# Substitutions in a minibinder against a glyoxalase-like domain protein

The target is a bacterial glyoxalase-like domain protein, and the binder is a helical miniprotein of 63 residues.

Target sequence: MTDGPTFRSNREVAIHVPDLERAEAFYVGVLACRVVSRSPDQLDLDTGQLRLYVNRDPGAPLGYIPSFDVADYAAARAHLERAGCETVPVEGHPGLVYFRDPYGFVFDIVERK

Starting binder sequence: GRKELVEFFLYILENAKSVEEGFAIIRKVIKLSEEIRKEFSDEELFEIVVEAAGKYRRENYKN

Predicted structure:
Amino acid sequence: MTDGPTFRSNREVAIHVPDLERAEAFYVGVLACRVVSRSPDQLDLDTGQLRLYVNRDPGAPLGYIPSFDVADYAAARAHLERAGCETVPVEGHPGLVYFRDPYGFVFDIVERK
Amino acid sequence: GRKELVEFFLYILENAKSVEEGFAIIRKVIKLSEEIRKEFSDEELFEIVVEAAGKYRRENYKN
Repeated sequence: MTDGPTFRSNREVAIHVPDLERAEAFYVGVLACRVVSRSPDQLDLDTGQLRLYVNRDPGAPLGYIPSFDVADYAAARAHLERAGCETVPVEGHPGLVYFRDPYGFVFDIVERK
Repeated sequence: GRKELVEFFLYILENAKSVEEGFAIIRKVIKLSEEIRKEFSDEELFEIVVEAAGKYRRENYKN
């Protein structure tokens, strides 16, 4: 009997936007999200119940990208690929990929120890 | 005018204790000032905030 990887939602969501100043004006200015950190390429926001990572990316939007904790990234990735999930490259982070579910919705996995 | 308001919002962001405090002050200024709301539509005000935020980011990451 095989114990497959466990996928557990971690309340982290990512979005990709072309410009952070507009995203900041909206999420901090209009929605009043709390700023956890800021960098040239990312806003890290506390929205109350979700942590929202706003990544600068000139590419097409990917929607809201939920995240799941896994114990072993390589094992979880292999499991997802065997299940037929496509991979989506993460801009600016070589070696990391997002995954598409069977409906085309993008999600992430994060190794948690 | 628009240019002066951009600089005022930038000043607020530069001098607040945090970015979220700066935006909170900007929201209060917009809410409480009938003069600003009469002169600018909501859409215009959002774009003014975007412009101020953009200038603020350029100063904090370019220098």

The site spans a target helix, L20 to V30, and the neighboring strands and loops, including R34, V35, R38, S39 and P40. The binder meets it with helices 2 and 4. All structures and effects on binding here are a model's predictions, not measurements. Each mutant is compared with the parent sequence, meaning the best design so far, and all substitutions are in the binder.

## E20K, F23M and Y61H

Binder E20 grazes target V28 and C33 to V35, while F23 rests on target E24, A25, V28 and G29. Binder Y61 lies along target R38 to P40 and hydrogen-bonds to the R38 backbone. Together, E20K, F23M and Y61H weaken predicted binding. The mutant has no reliable pose, so the cause cannot be traced, and the parent sequence stays.

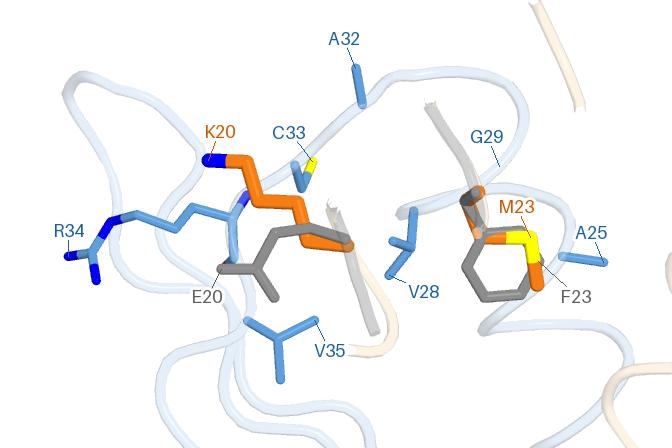
F23M and E20K overlaid on the earlier pose near target V28, G29 and R34, with old side chains gray, new ones orange and target residues blue. Only one of the repeated predictions is pictured each time, with dashes for its possible hydrogen bonds; the description keeps to bonds found in a majority of the models.

## F23Y

Binder F23 covers E24, A25, V28 and G29 on the target helix. What is modeled here is F23Y, and it appears to enhance binding greatly. Tyrosine keeps most of that packing and hydrogen-bonds to target E24, probably the source of the gain. Elsewhere, binder V19 reaches target V35 and binder Y56 bonds to target R38, while binder Y61 leaves target S39. F23Y is carried forward.

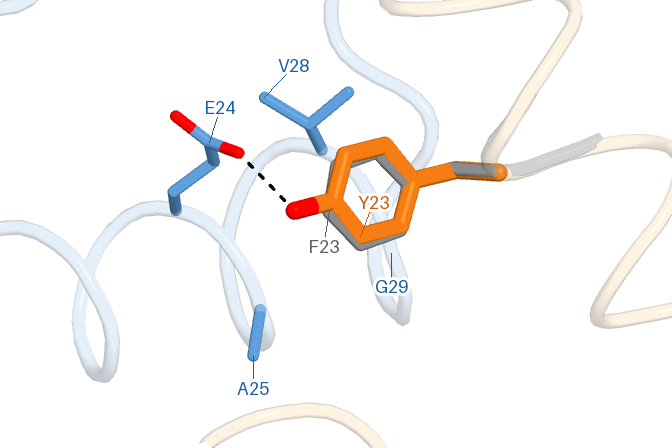
F23Y beside target E24, A25, V28 and G29.

## Y61L

Binder Y61 now touches target R38 and P40, with a hydrogen bond to R38. Introducing Y61L raises predicted affinity. Leucine gives up the bond but packs along target R38, S39 and P40, suggesting that nonpolar fit matters more here. Y61L is kept.

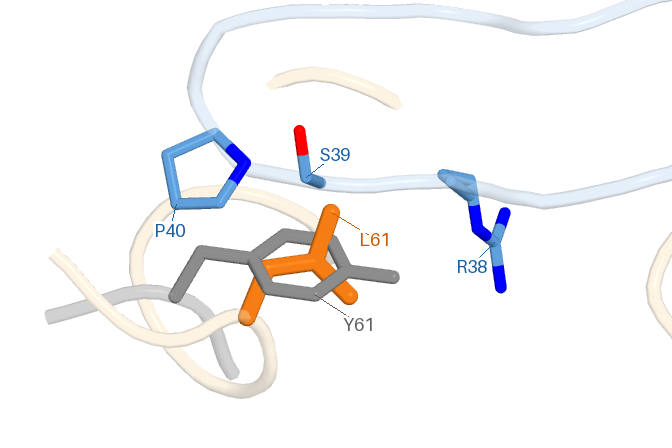
Y61L beside target R38, S39 and P40.

## R57Y

Binder R57 lies against target L20 and E21, forms a salt bridge with E24 and bonds to the S39 backbone, though it sits near the like charge of R38. Computed against the parent sequence, R57Y is negative for binding. Tyrosine packs on target L20, E21 and E24 and hydrogen-bonds to E24, but the salt bridge and backbone bond disappear. Binder V49 and V50 also lose packing on the target helix. These losses seem to outweigh any relief of charge repulsion, and R57 stays.

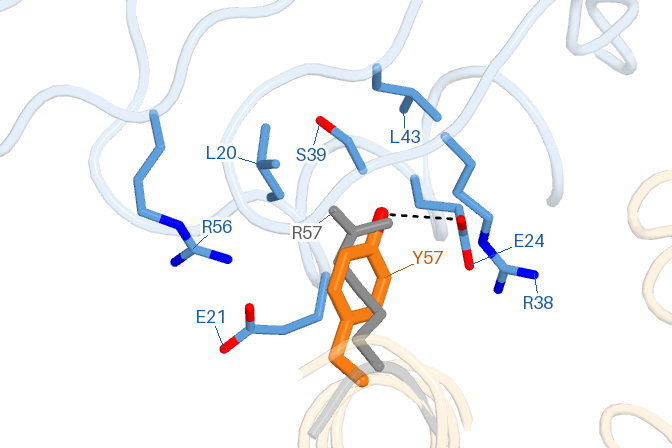
R57Y among target L20, E21, E24, R38 and S39.

## E20D and Y56F

Binder E20 now contacts target R34 and V35 and bonds to the V35 backbone. Binder Y56 packs against target R38 and hydrogen-bonds to it. E20D with Y56F improves predicted binding. The shorter aspartate retains the backbone bond, and phenylalanine stays on R38 without a hydroxyl. Binder R27 gains packing on target G29 and A32, as does binder R57 on target E24. The interface may be settling more closely, but neither substitution can be credited alone. Both are kept.

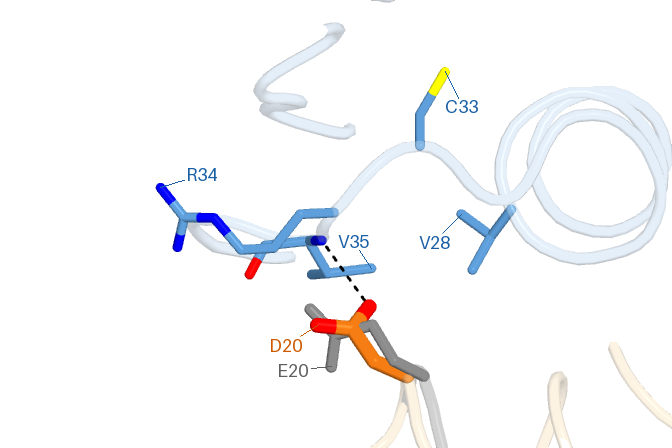
E20D beside target V28, C33, R34 and V35.

## L32E, E59K and K62E

Binder L32 in helix 2, E59 in helix 4 and K62 in the terminal loop have no persistent contact with the target. Modeled together, L32E, E59K and K62E appear to enhance binding. The new side chains make no lasting contact either, so contacts do not explain the gain. All three join the parent sequence.

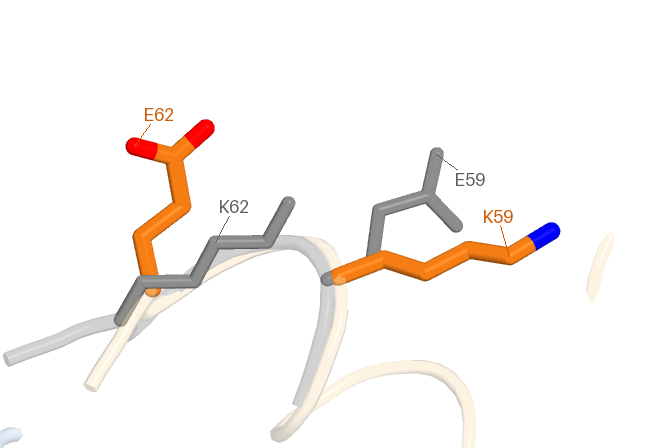
K62E and E59K, with no target residue near enough to draw.

## V19D and R57L

Binder V19 rests on target V35 and R38, while binder R57 links target E24 and the S39 backbone. Introducing V19D and R57L sharply lowers predicted affinity. Aspartate forms a salt bridge with target R38, and leucine packs on L20, E21, E24 and R38. However, the polar links of R57 vanish, and binder D20 loses its hold on target V35. Losing the arginine plausibly contributes, as with R57Y, though V19D may also cost something. Neither is kept.

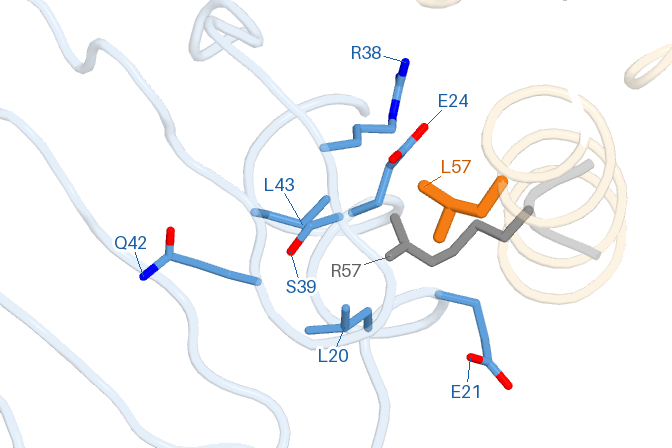
R57L among target L20, E21, E24, R38 and S39.

## F46Q and V49M

Binder F46 sits on target R22, A25, F26 and V30, and binder V49 touches target A25. Computed against the parent sequence, F46Q with V49M is strongly negative for binding. Methionine reaches target A25 and G29, but glutamine only skims the patch that the ring covered. Lost hydrophobic packing is a likely cause, although the substitutions are not separated. Both are dropped.

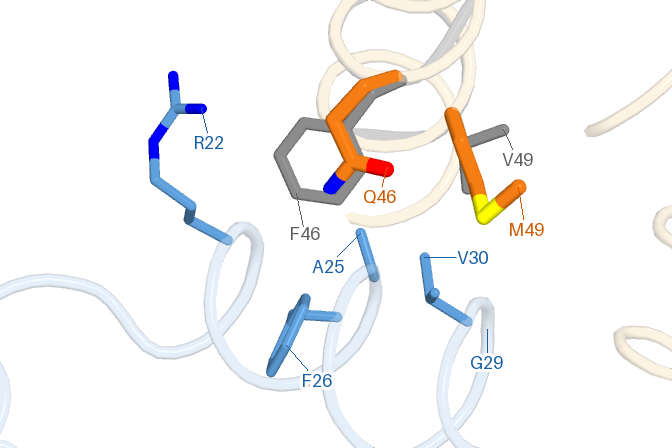
F46Q and V49M beside target R22, A25, F26, G29 and V30.

## F46Y and E47R

Binder F46 covers the patch around target F26, and binder E47 forms a salt bridge with target R22. F46Y with E47R greatly weakens predicted binding. The model finds no dependable pose. Arginine would put a positive charge next to target R22, and tyrosine a hydroxyl near a largely nonpolar patch, so either could contribute. The parent sequence stays.

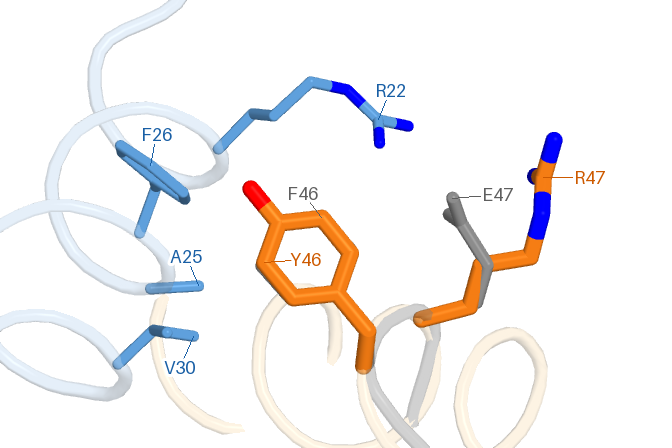
F46Y and E47R overlaid on the earlier pose near target R22, A25, F26 and V30.

## Y23K

Binder Y23 hydrogen-bonds to target E24 and lies over V28 and G29. The modeled substitution is Y23K, and it appears to impair binding severely. No trustworthy pose emerges. Lysine could in principle pair with target E24, but a flexible charged chain is probably a poor replacement for a flat ring on this helix. Y23 stays.

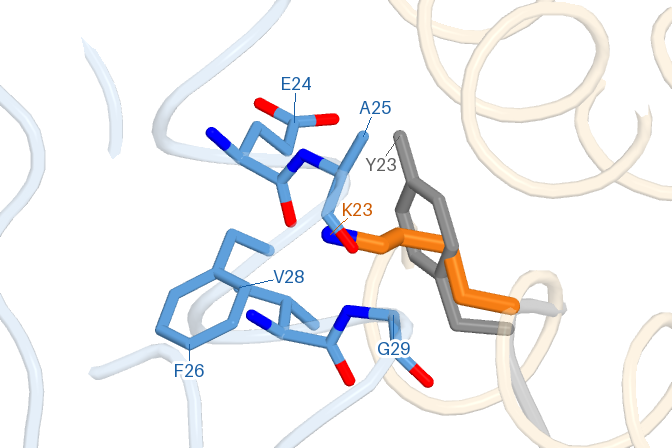
Y23K overlaid on the earlier pose near target E24, V28 and G29.

## F56H

Binder F56 packs against target R38. Introducing F56H leaves predicted affinity about the same. Histidine hydrogen-bonds to R38, which may offset the lost phenyl packing. With no clear gain, F56 stays.

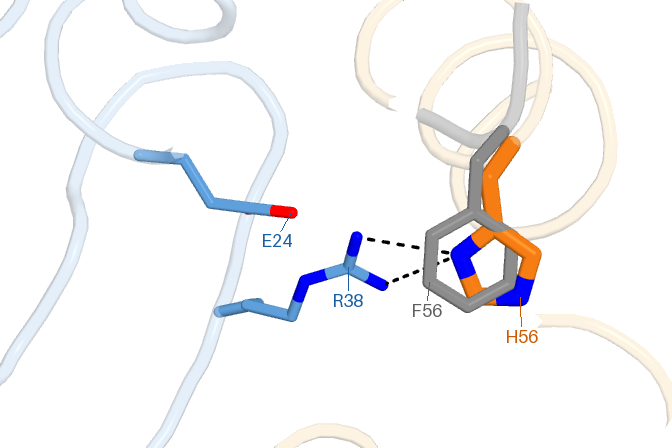
F56H beside target E24 and R38.

## Y23H and F46H

Binder Y23 bonds to target E24, and binder F46 spans target R22, A25, F26 and V30. Computed against the parent sequence, Y23H with F46H is strongly negative for binding. H23 retains the hydrogen bond and packing partners of tyrosine, whereas H46 holds only target A25. Binder R57 also loses packing on target E24. This points toward position 46 without clearing Y23H, and both are dropped.

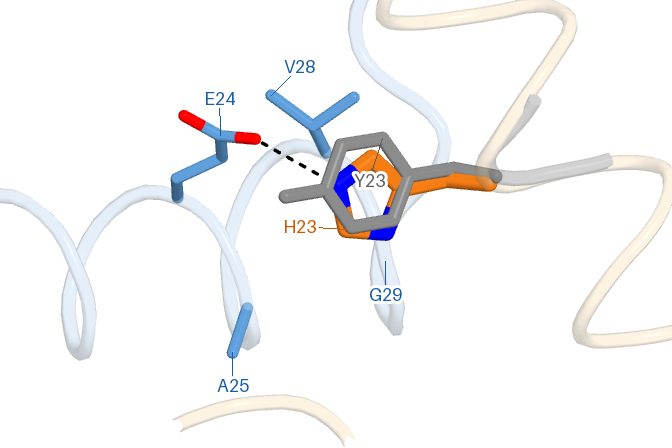
Y23H beside target E24, A25, V28 and G29.

## Y23F

Binder Y23 sets its ring on target E24, V28 and G29 and its hydroxyl on E24. Y23F greatly weakens predicted binding. Phenylalanine covers the same residues without the hydrogen bond, while binder V50 and R57 lose packing on target A25 and E24, respectively. This mirrors F23Y and supports the hydroxyl as an anchor for the interface. Y23 stays.

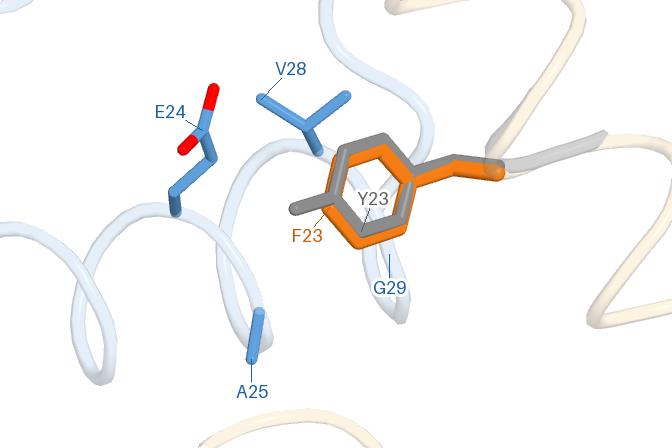
Y23F beside target E24, A25, V28 and G29.

## L61A

Binder L61 leans on target R38 and S39. What is modeled is L61A, and it appears to impair binding. Alanine makes no lasting contact, presumably because it is too short to reach. L61 stays.

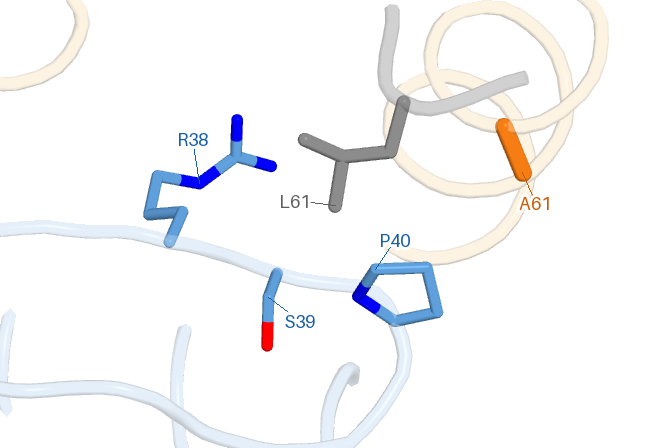
L61A beside target R38, S39 and P40.

## D20E, R27Q and F46Y

Binder D20 bonds to the target V35 backbone. Binder R27 bonds to the backbone of target V28 and G29 and packs on G29 and A32, while binder F46 covers the patch around target F26. Introducing D20E, R27Q and F46Y sharply lowers predicted affinity. E20 only brushes the target, and Q27 retains just the packing on G29. Y46 keeps its packing and adds a bond to the target R22 backbone. The backbone bonds lost at positions 20 and 27 are plausible causes, but no substitution is isolated. None is kept.

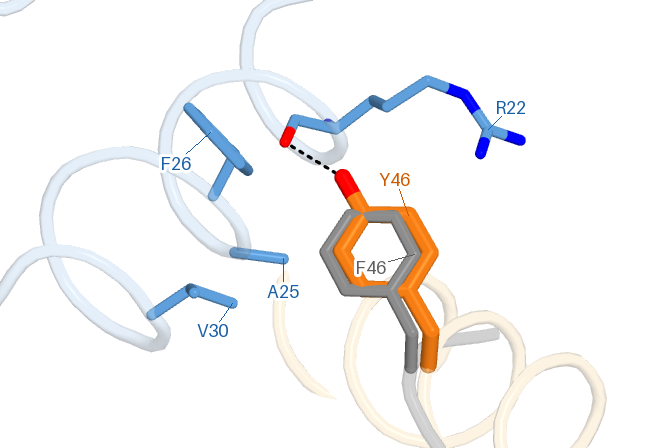
F46Y beside target R22, A25, F26 and V30.

## F56L

The ring of binder F56 lies against target R38. Computed against the parent sequence, F56L is strongly negative for binding. Leucine hardly reaches R38, and binder D20, R27 and R57 each lose some packing. Since tyrosine, phenylalanine and histidine all engage this arginine, a flat ring seems to suit it better than a branched aliphatic chain. F56 stays.

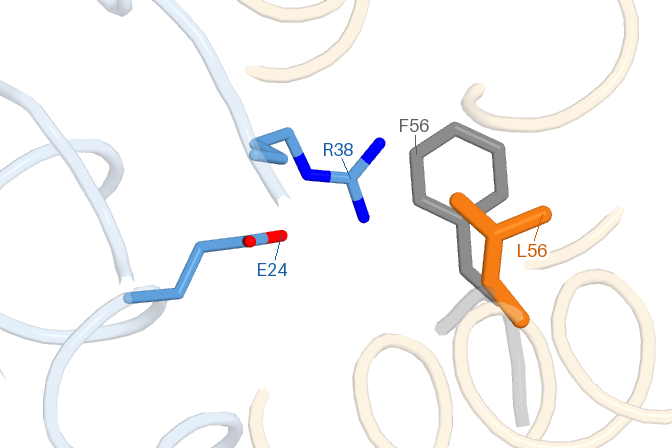
F56L beside target E24 and R38.

## The best design and what the target wants

The best design carries E20D, F23Y, L32E, Y56F, E59K, Y61L and K62E. It is predicted to bind far better than the starting design, with a confidently modeled interface.

Final binder sequence: GRKELVEFFLYILENAKSVDEGYAIIRKVIKESEEIRKEFSDEELFEIVVEAAGKFRRKNLEN

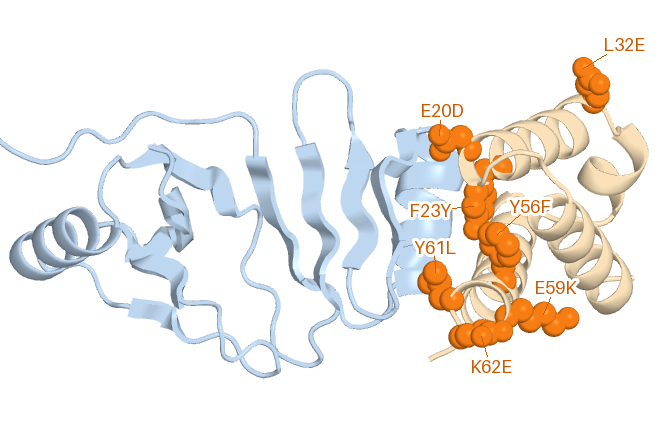
The final complex, with the target pale blue, the binder pale orange and side chains that differ from the start as orange spheres.

On binder helix 2, the predictions most clearly favor tyrosine at 23, with its ring on the target helix and its hydroxyl on target E24. With less direct evidence, they favor D20 and R27 bonding to the target backbone, and V19 against target V35 and R38.

On helix 4, they favor arginine at 57 to link target E24 and S39, a ring at 56 against target R38, and leucine at 61 along R38 and S39. Phenylalanine at 46 on the patch around target F26 and glutamate at 47 opposite target R22 also look preferable, though both are changed only in combinations. Binder V49, V50 and A53 supply small nonpolar side chains against the target helix.

The predictions argue against phenylalanine or lysine at 23, leucine at 56, tyrosine at 57 and alanine at 61. More tentatively, they discourage polar residues at 46 and a positive charge at 47. A new hydrogen bond or salt bridge does not appear to be enough when existing packing or backbone bonds are lost along with it.